Biochemist: A bulky tryptophan, set in a helix among other hydrophobic residues, marks this site on a DUF5615 family PIN-like protein from Caldilineaceae.

The target sequence is: MGPRFLLDEHVNPAIQRQLQRRSLDLMVRRVGETGAPPKGTPDPELLAWAETERFVLVSEDRSTLPDCLRARLDGGGHSYGILWIRPGTTVGRLIEELFLIWQVCEEDEFRDRGIYIPL

The starting design, a 90-residue minibinder, is: DEEEEDEERLSGLRAFVSKMDPEDFQQFREMHRLVAGNEELLEVFKEGFKEIMRSAKSMSPDEFKEAVDEAFAYMEELMENNPEFRLLLR

Computed backbone of the complex, before any changes:
Amino acid sequence: MGPRFLLDEHVNPAIQRQLQRRSLDLMVRRVGETGAPPKGTPDPELLAWAETERFVLVSEDRSTLPDCLRARLDGGGHSYGILWIRPGTTVGRLIEELFLIWQVCEEDEFRDRGIYIPL
Amino acid sequence: DEEEEDEERLSGLRAFVSKMDPEDFQQFREMHRLVAGNEELLEVFKEGFKEIMRSAKSMSPDEFKEAVDEAFAYMEELMENNPEFRLLLR
Repeated sequence: MGPRFLLDEHVNPAIQRQLQRRSLDLMVRRVGETGAPPKGTPDPELLAWAETERFVLVSEDRSTLPDCLRARLDGGGHSYGILWIRPGTTVGRLIEELFLIWQVCEEDEFRDRGIYIPL
Repeated sequence: DEEEEDEERLSGLRAFVSKMDPEDFQQFREMHRLVAGNEELLEVFKEGFKEIMRSAKSMSPDEFKEAVDEAFAYMEELMENNPEFRLLLR
């Protein structure tokens, strides 16, 4: 089963819509939507929610999440991972990349890691 | 050991993604869809492509394309020998 994506509040909303058009089986949620963490959720709580609900975080923001992930791992917690969007990545390229990752990767491919995308 | 395995896995994944052309991606997606409802075939499909991913970094473009084509042909043969899927392959 491929990764389930949780899009950070700063990620272009069109990405969620276009991924859903490509496959109904692809799980993607956005921070701030009903049933997902609200906007402004502190990073430690966001990481905890994502592990419980089995989501890989997709984010443009590299300021505090790396330190929070490290602290979580040091404390014995885990993560399904974080995908960092490289600056300058177009919306179209990001959609293609996430769809590809969903198709070829296992759910735990990025366990306990932060990885830049596109690969 | 775990860190080394993770780095090798990501390196192979990156090489695999960079060497797949659009037609190969399309065929990969279609095959995945066809076998998704059969756990045995899905596992064979995933293991076959994981093997290619592990070797992708060391393959020439021609070797990579041949390996991918052989993996698809093998999966088609397995599906033809499985009565459940014969009608879907017509």

How do they meet?

Structural biologist: The binder's first three helices lie against the target's helical stretch around F99, L100 and V104, and reach beyond it to E109, R113 and L119. Every structure and outcome here is a model's prediction, with no assay behind it. Each mutant is compared with the incumbent, the best design so far.

Biochemist: What does R29F do, in the binder's second helix?

Structural biologist: Computed binding goes up, and this mutant becomes the incumbent. The arginine rested against target F99 alone, whereas the phenylalanine also reaches R22 and E96. Broader packing may help, as may removing a positive charge near R22, although binder L10 loses touch with target I115.

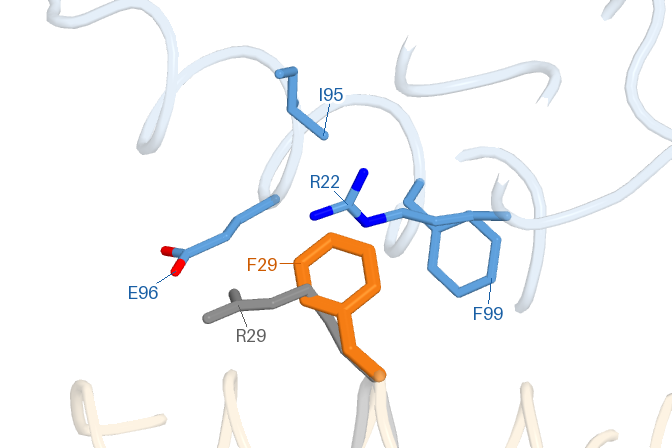
R29F beside target R22, I95, E96 and F99, with the old side chain gray, the new one orange and target residues blue. Dashes in these pictures mark polar contacts in a single prediction; the text goes by what most predictions agree on, which may be fewer bonds.

Biochemist: And R9Q, in the first helix?

Structural biologist: The modelled interaction is essentially unchanged, so R9 stays. Glutamine gives up the salt bridge to target E109 and only grazes E109 and R113, while binder V17 leaves target L119. That charge pair appears to contribute little.

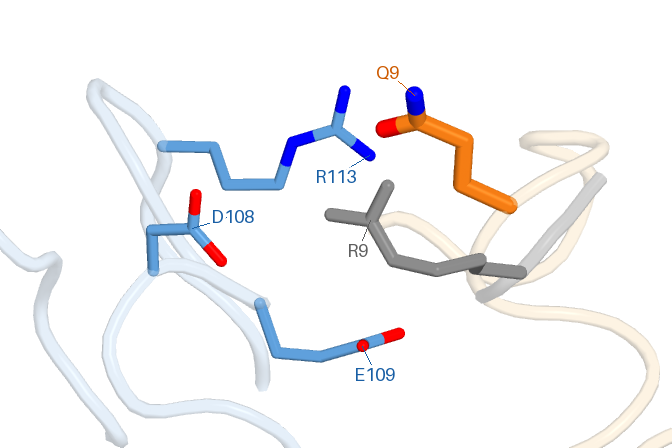
R9Q with target D108, E109 and R113.

Biochemist: What about D6A, a turn earlier?

Structural biologist: It is expected to be a stronger binder, and it takes over. Aspartate and alanine both just brush target R113, so local contacts don't explain the gain. Elsewhere, binder L10 trades target F110 and R113 for I115, R9 stops packing against E109, and binder M20 settles onto L100.

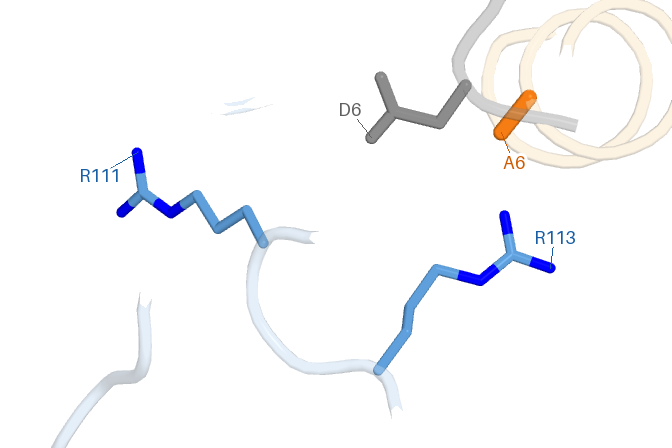
D6A near target R111 and R113.

Biochemist: How does F25P fare in the second helix?

Structural biologist: It is far less likely to bind, by the model, and is dropped. The phenylalanine lay against target E96 and L100; with proline, the binder cannot be placed reliably. Proline lacks both a broad aromatic face and a backbone NH, so lost packing and a disturbed helix are both plausible causes.

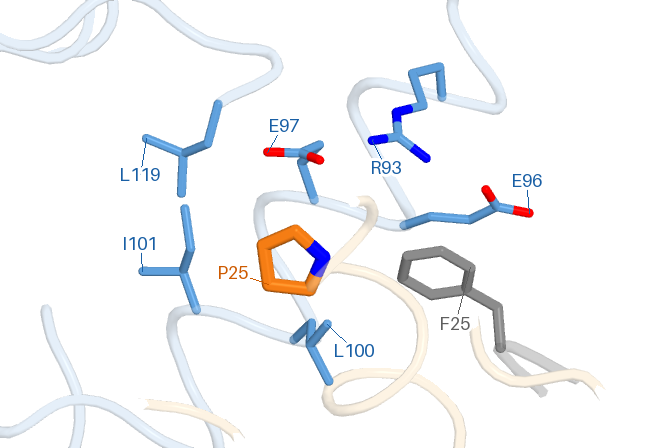
F25P laid onto the earlier pose, with target R93, E96, E97, L100, I101 and L119.

Biochemist: What happens with R14M, back in the first helix?

Structural biologist: Computed binding goes down, so the arginine remains. Either side chain leans on target L119, leaving no clear local explanation. Binder M20 does lose target L100, and F25 loses E96, which suggests a small shift in how the binder sits.

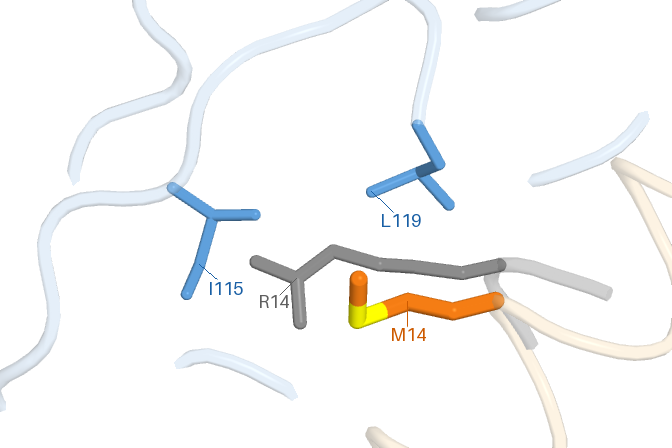
R14M with target I115 and L119.

Biochemist: And F28N, in the second helix?

Structural biologist: The modelled interaction gets much weaker, and the incumbent stands. F28 covered target F99, L100 and Q103, while the mutant has no dependable docked arrangement. A small, polar asparagine is presumably a poor cover for this largely hydrophobic patch.

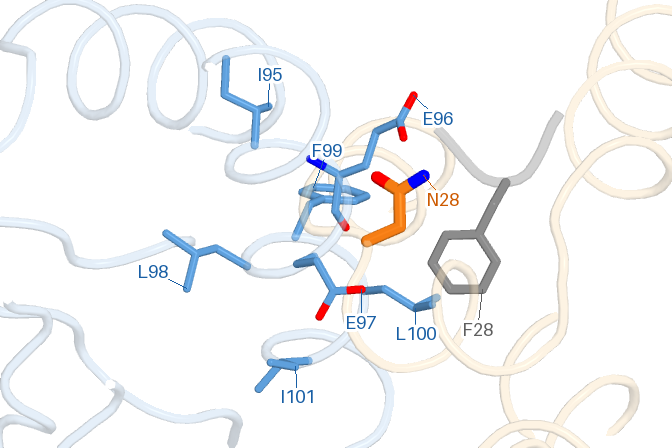
F28N laid onto the earlier pose, with target residues I95 through I101.

Biochemist: What does V17A do in the first helix?

Structural biologist: That mutant is expected to be a weaker binder and is set aside. Valine spanned target E97, L100 and L119, but alanine keeps only L119, and binder M20 also comes off L100. The valine's branches probably fill space that a methyl group cannot.

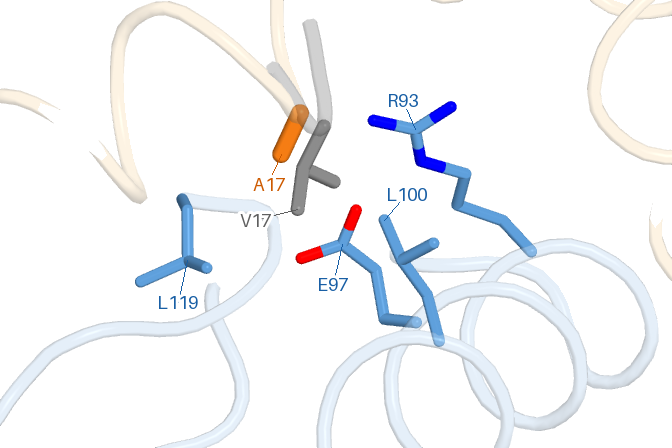
V17A with target R93, E97, L100 and L119.

Biochemist: And its neighbour, F16L?

Structural biologist: Computed binding goes up sharply, giving a new incumbent. Leucine touches the same target residues as phenylalanine, L100 and V104, and binder F29 gains target I95. That hardly accounts for so large a gain, but a smaller aliphatic side chain may let the helices seat more snugly.

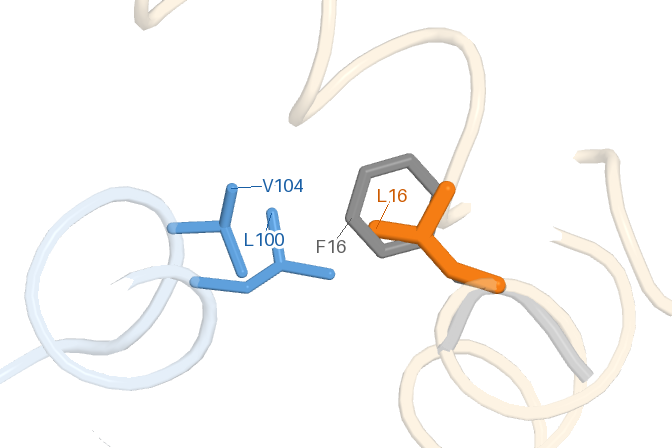
F16L against target L100 and V104.

Biochemist: What comes of F29E/H32Y/K46R/L88K together?

Structural biologist: The mutant is more likely to bind, by the model, and all four substitutions carry forward. In the second helix, E29 gives up target I95 and E96, keeps F99 and R22, and forms a salt bridge with that arginine. Y32 retains the histidine's contacts with target F99, W102 and Q103, and adds a hydrogen bond to S23.

In the third helix, K46 simply rested on target Q103, whereas R46 also hydrogen-bonds to its side chain and backbone. Position 88, in the fifth helix, has no lasting target contact either way. The new polar pairings look favorable, but no single substitution can be credited.

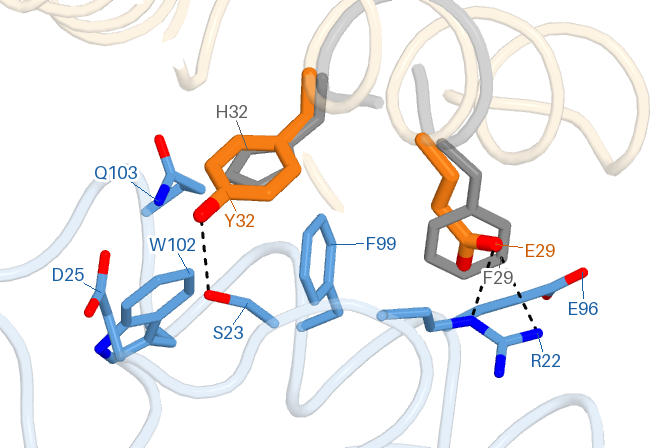
H32Y and F29E with target R22, S23, D25, E96, F99, W102 and Q103.

Biochemist: Returning to binder position 28, what about F28A?

Structural biologist: Computed binding drops steeply, so F28 is kept. Alanine loses target F99 and scarcely reaches L100 and Q103. Binder F49 picks up target V104, but L13 loses I101, V17 loses L119 and K50 loses V104. Taken with the asparagine result, this suggests the position needs hydrophobic bulk.

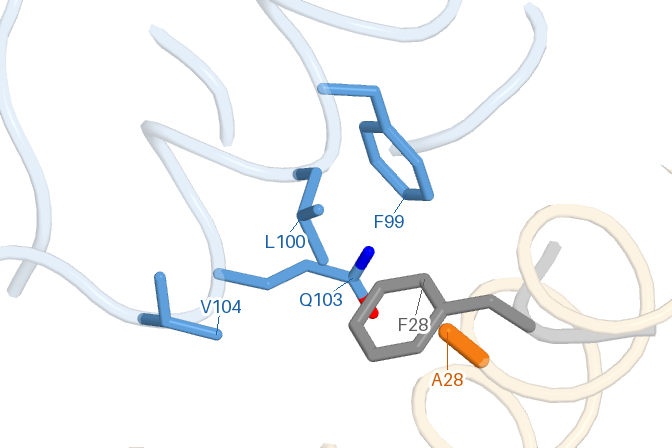
F28A with target F99, L100, Q103 and V104.

Biochemist: And V44E, in the third helix?

Structural biologist: It is expected to bind about as well, and the incumbent stays. Neither valine nor glutamate makes sustained contact with the target, which probably explains the tolerance for a new charge.

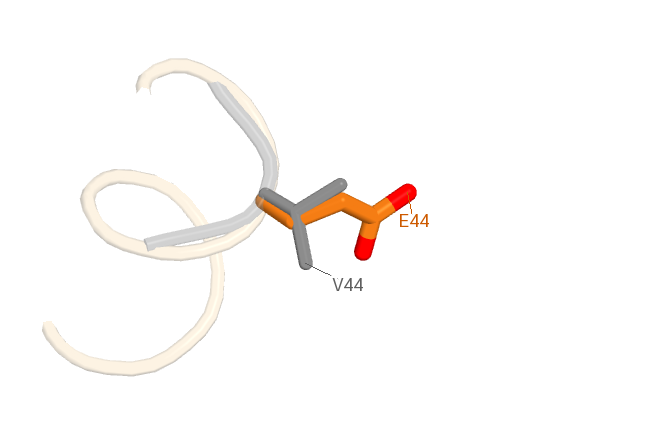
V44E, with no target residue close enough to be drawn.

Biochemist: What about S55Q, further along that helix?

Structural biologist: The modelled interaction holds level, and the serine is retained. Neither polar side chain engages the target, so the extra length seems to have nothing to act on.

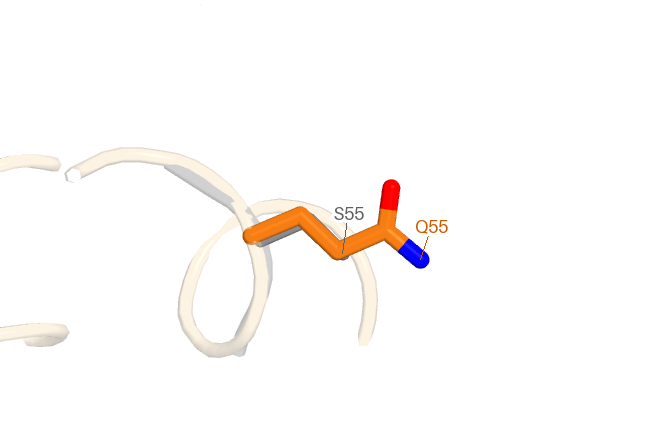
S55Q, with no target residue near enough to show.

Biochemist: And K50V, between those positions?

Structural biologist: This one is expected to be a much weaker binder and is discarded. Lysine lay against target V104 and formed a salt bridge with E106. Valine touches L100 instead, with the binder docked differently. The lysine's length and charge may together help fix the orientation.

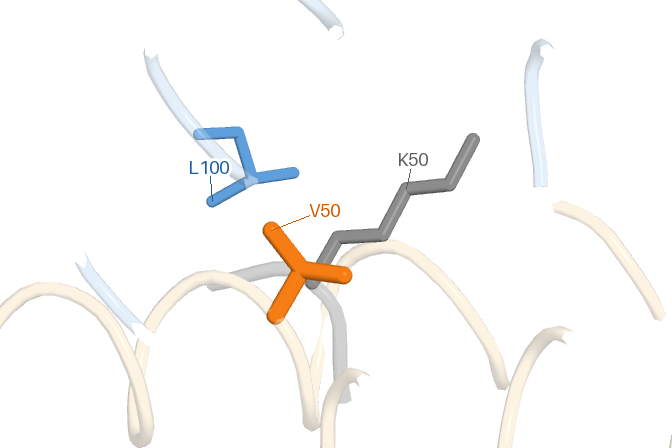
K50V with target L100, the old binder laid onto the new pose.

Biochemist: What does F25Y do in the second helix?

Structural biologist: Computed binding stays about the same, so F25 remains. Tyrosine keeps the packing on target R93, E96 and L100 and adds a hydrogen bond to R93, while binder L10 loses target I115. Set beside proline, this suggests the aromatic ring matters and the hydroxyl brings no net benefit.

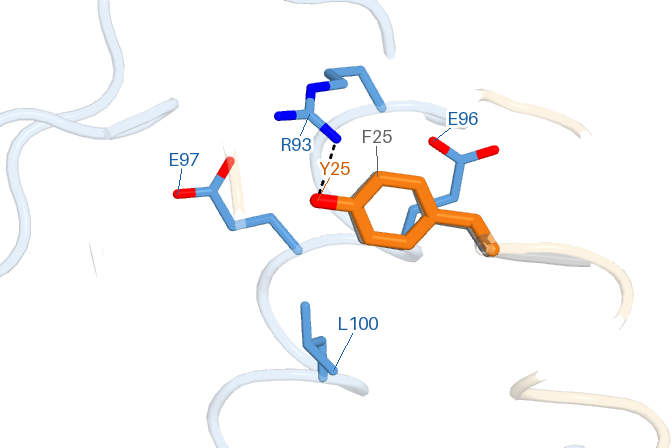
F25Y with target R93, E96, E97 and L100.

Biochemist: And P22Y, at the start of that helix?

Structural biologist: By the model, it is about as likely to bind, and it is not adopted. Proline and tyrosine both merely skim target E96, so the larger ring apparently finds nothing more to cover.

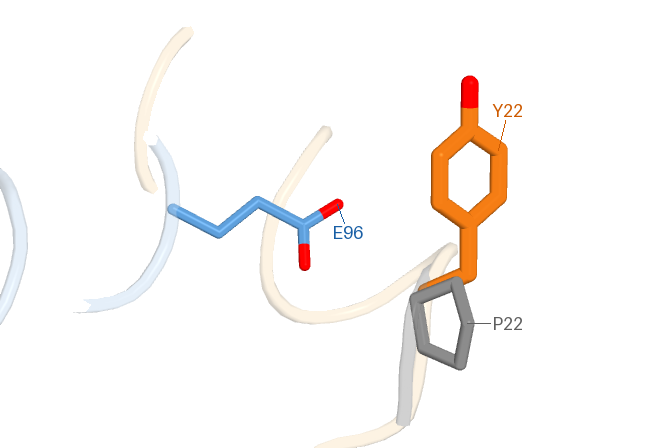
P22Y near target E96.

Biochemist: How about L13W, in the first helix?

Structural biologist: The modelled interaction gets weaker, and the leucine stays. It nestled among target I101, C105, F110 and L119, whereas tryptophan keeps only L119 and the binder shifts its pose. The indole is probably too large for that recess.

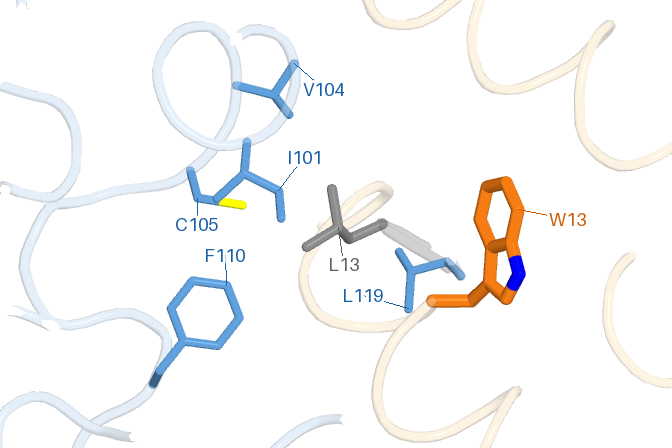
L13W with target I101, V104, C105, F110 and L119.

Biochemist: Which design is best overall?

Structural biologist: It is the incumbent carrying D6A/F16L/R29E/H32Y/K46R/L88K relative to the start. It is expected to be a far stronger binder than the starting design, and its interface is predicted with confidence.

Its sequence is: DEEEEAEERLSGLRALVSKMDPEDFQQFEEMYRLVAGNEELLEVFREGFKEIMRSAKSMSPDEFKEAVDEAFAYMEELMENNPEFRLKLR

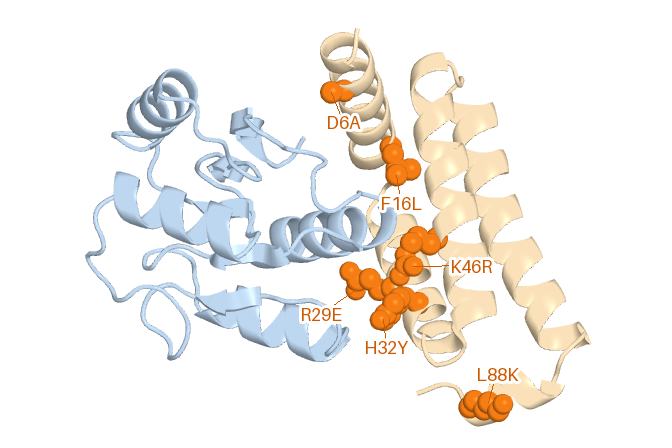
The final complex, with the target pale blue, the binder pale orange and side chains that differ from the start as orange spheres.

Biochemist: So what does this target want from a binder?

Structural biologist: The predictions favor well-fitted hydrophobic cover around target L100. That means aromatic rings at binder positions 25 and 28, leucine rather than phenylalanine at 16, valine rather than alanine at 17, and leucine at 13 for the recess by target I101 and F110.

Around that core, they favor binder K50 paired with target E106, and arginine over methionine at 14. Binder E29, Y32 and R46, facing target R22, S23 and Q103 respectively, are supported only as a group, along with K88. Alanine is preferred to aspartate at 6, for unclear reasons, while the substitutions at 9, 22, 44 and 55 make little computed difference.

The changes to avoid are shrinking binder residues 17 or 28, putting proline at 25, crowding 13 with tryptophan, and replacing the long, charged K50 with valine.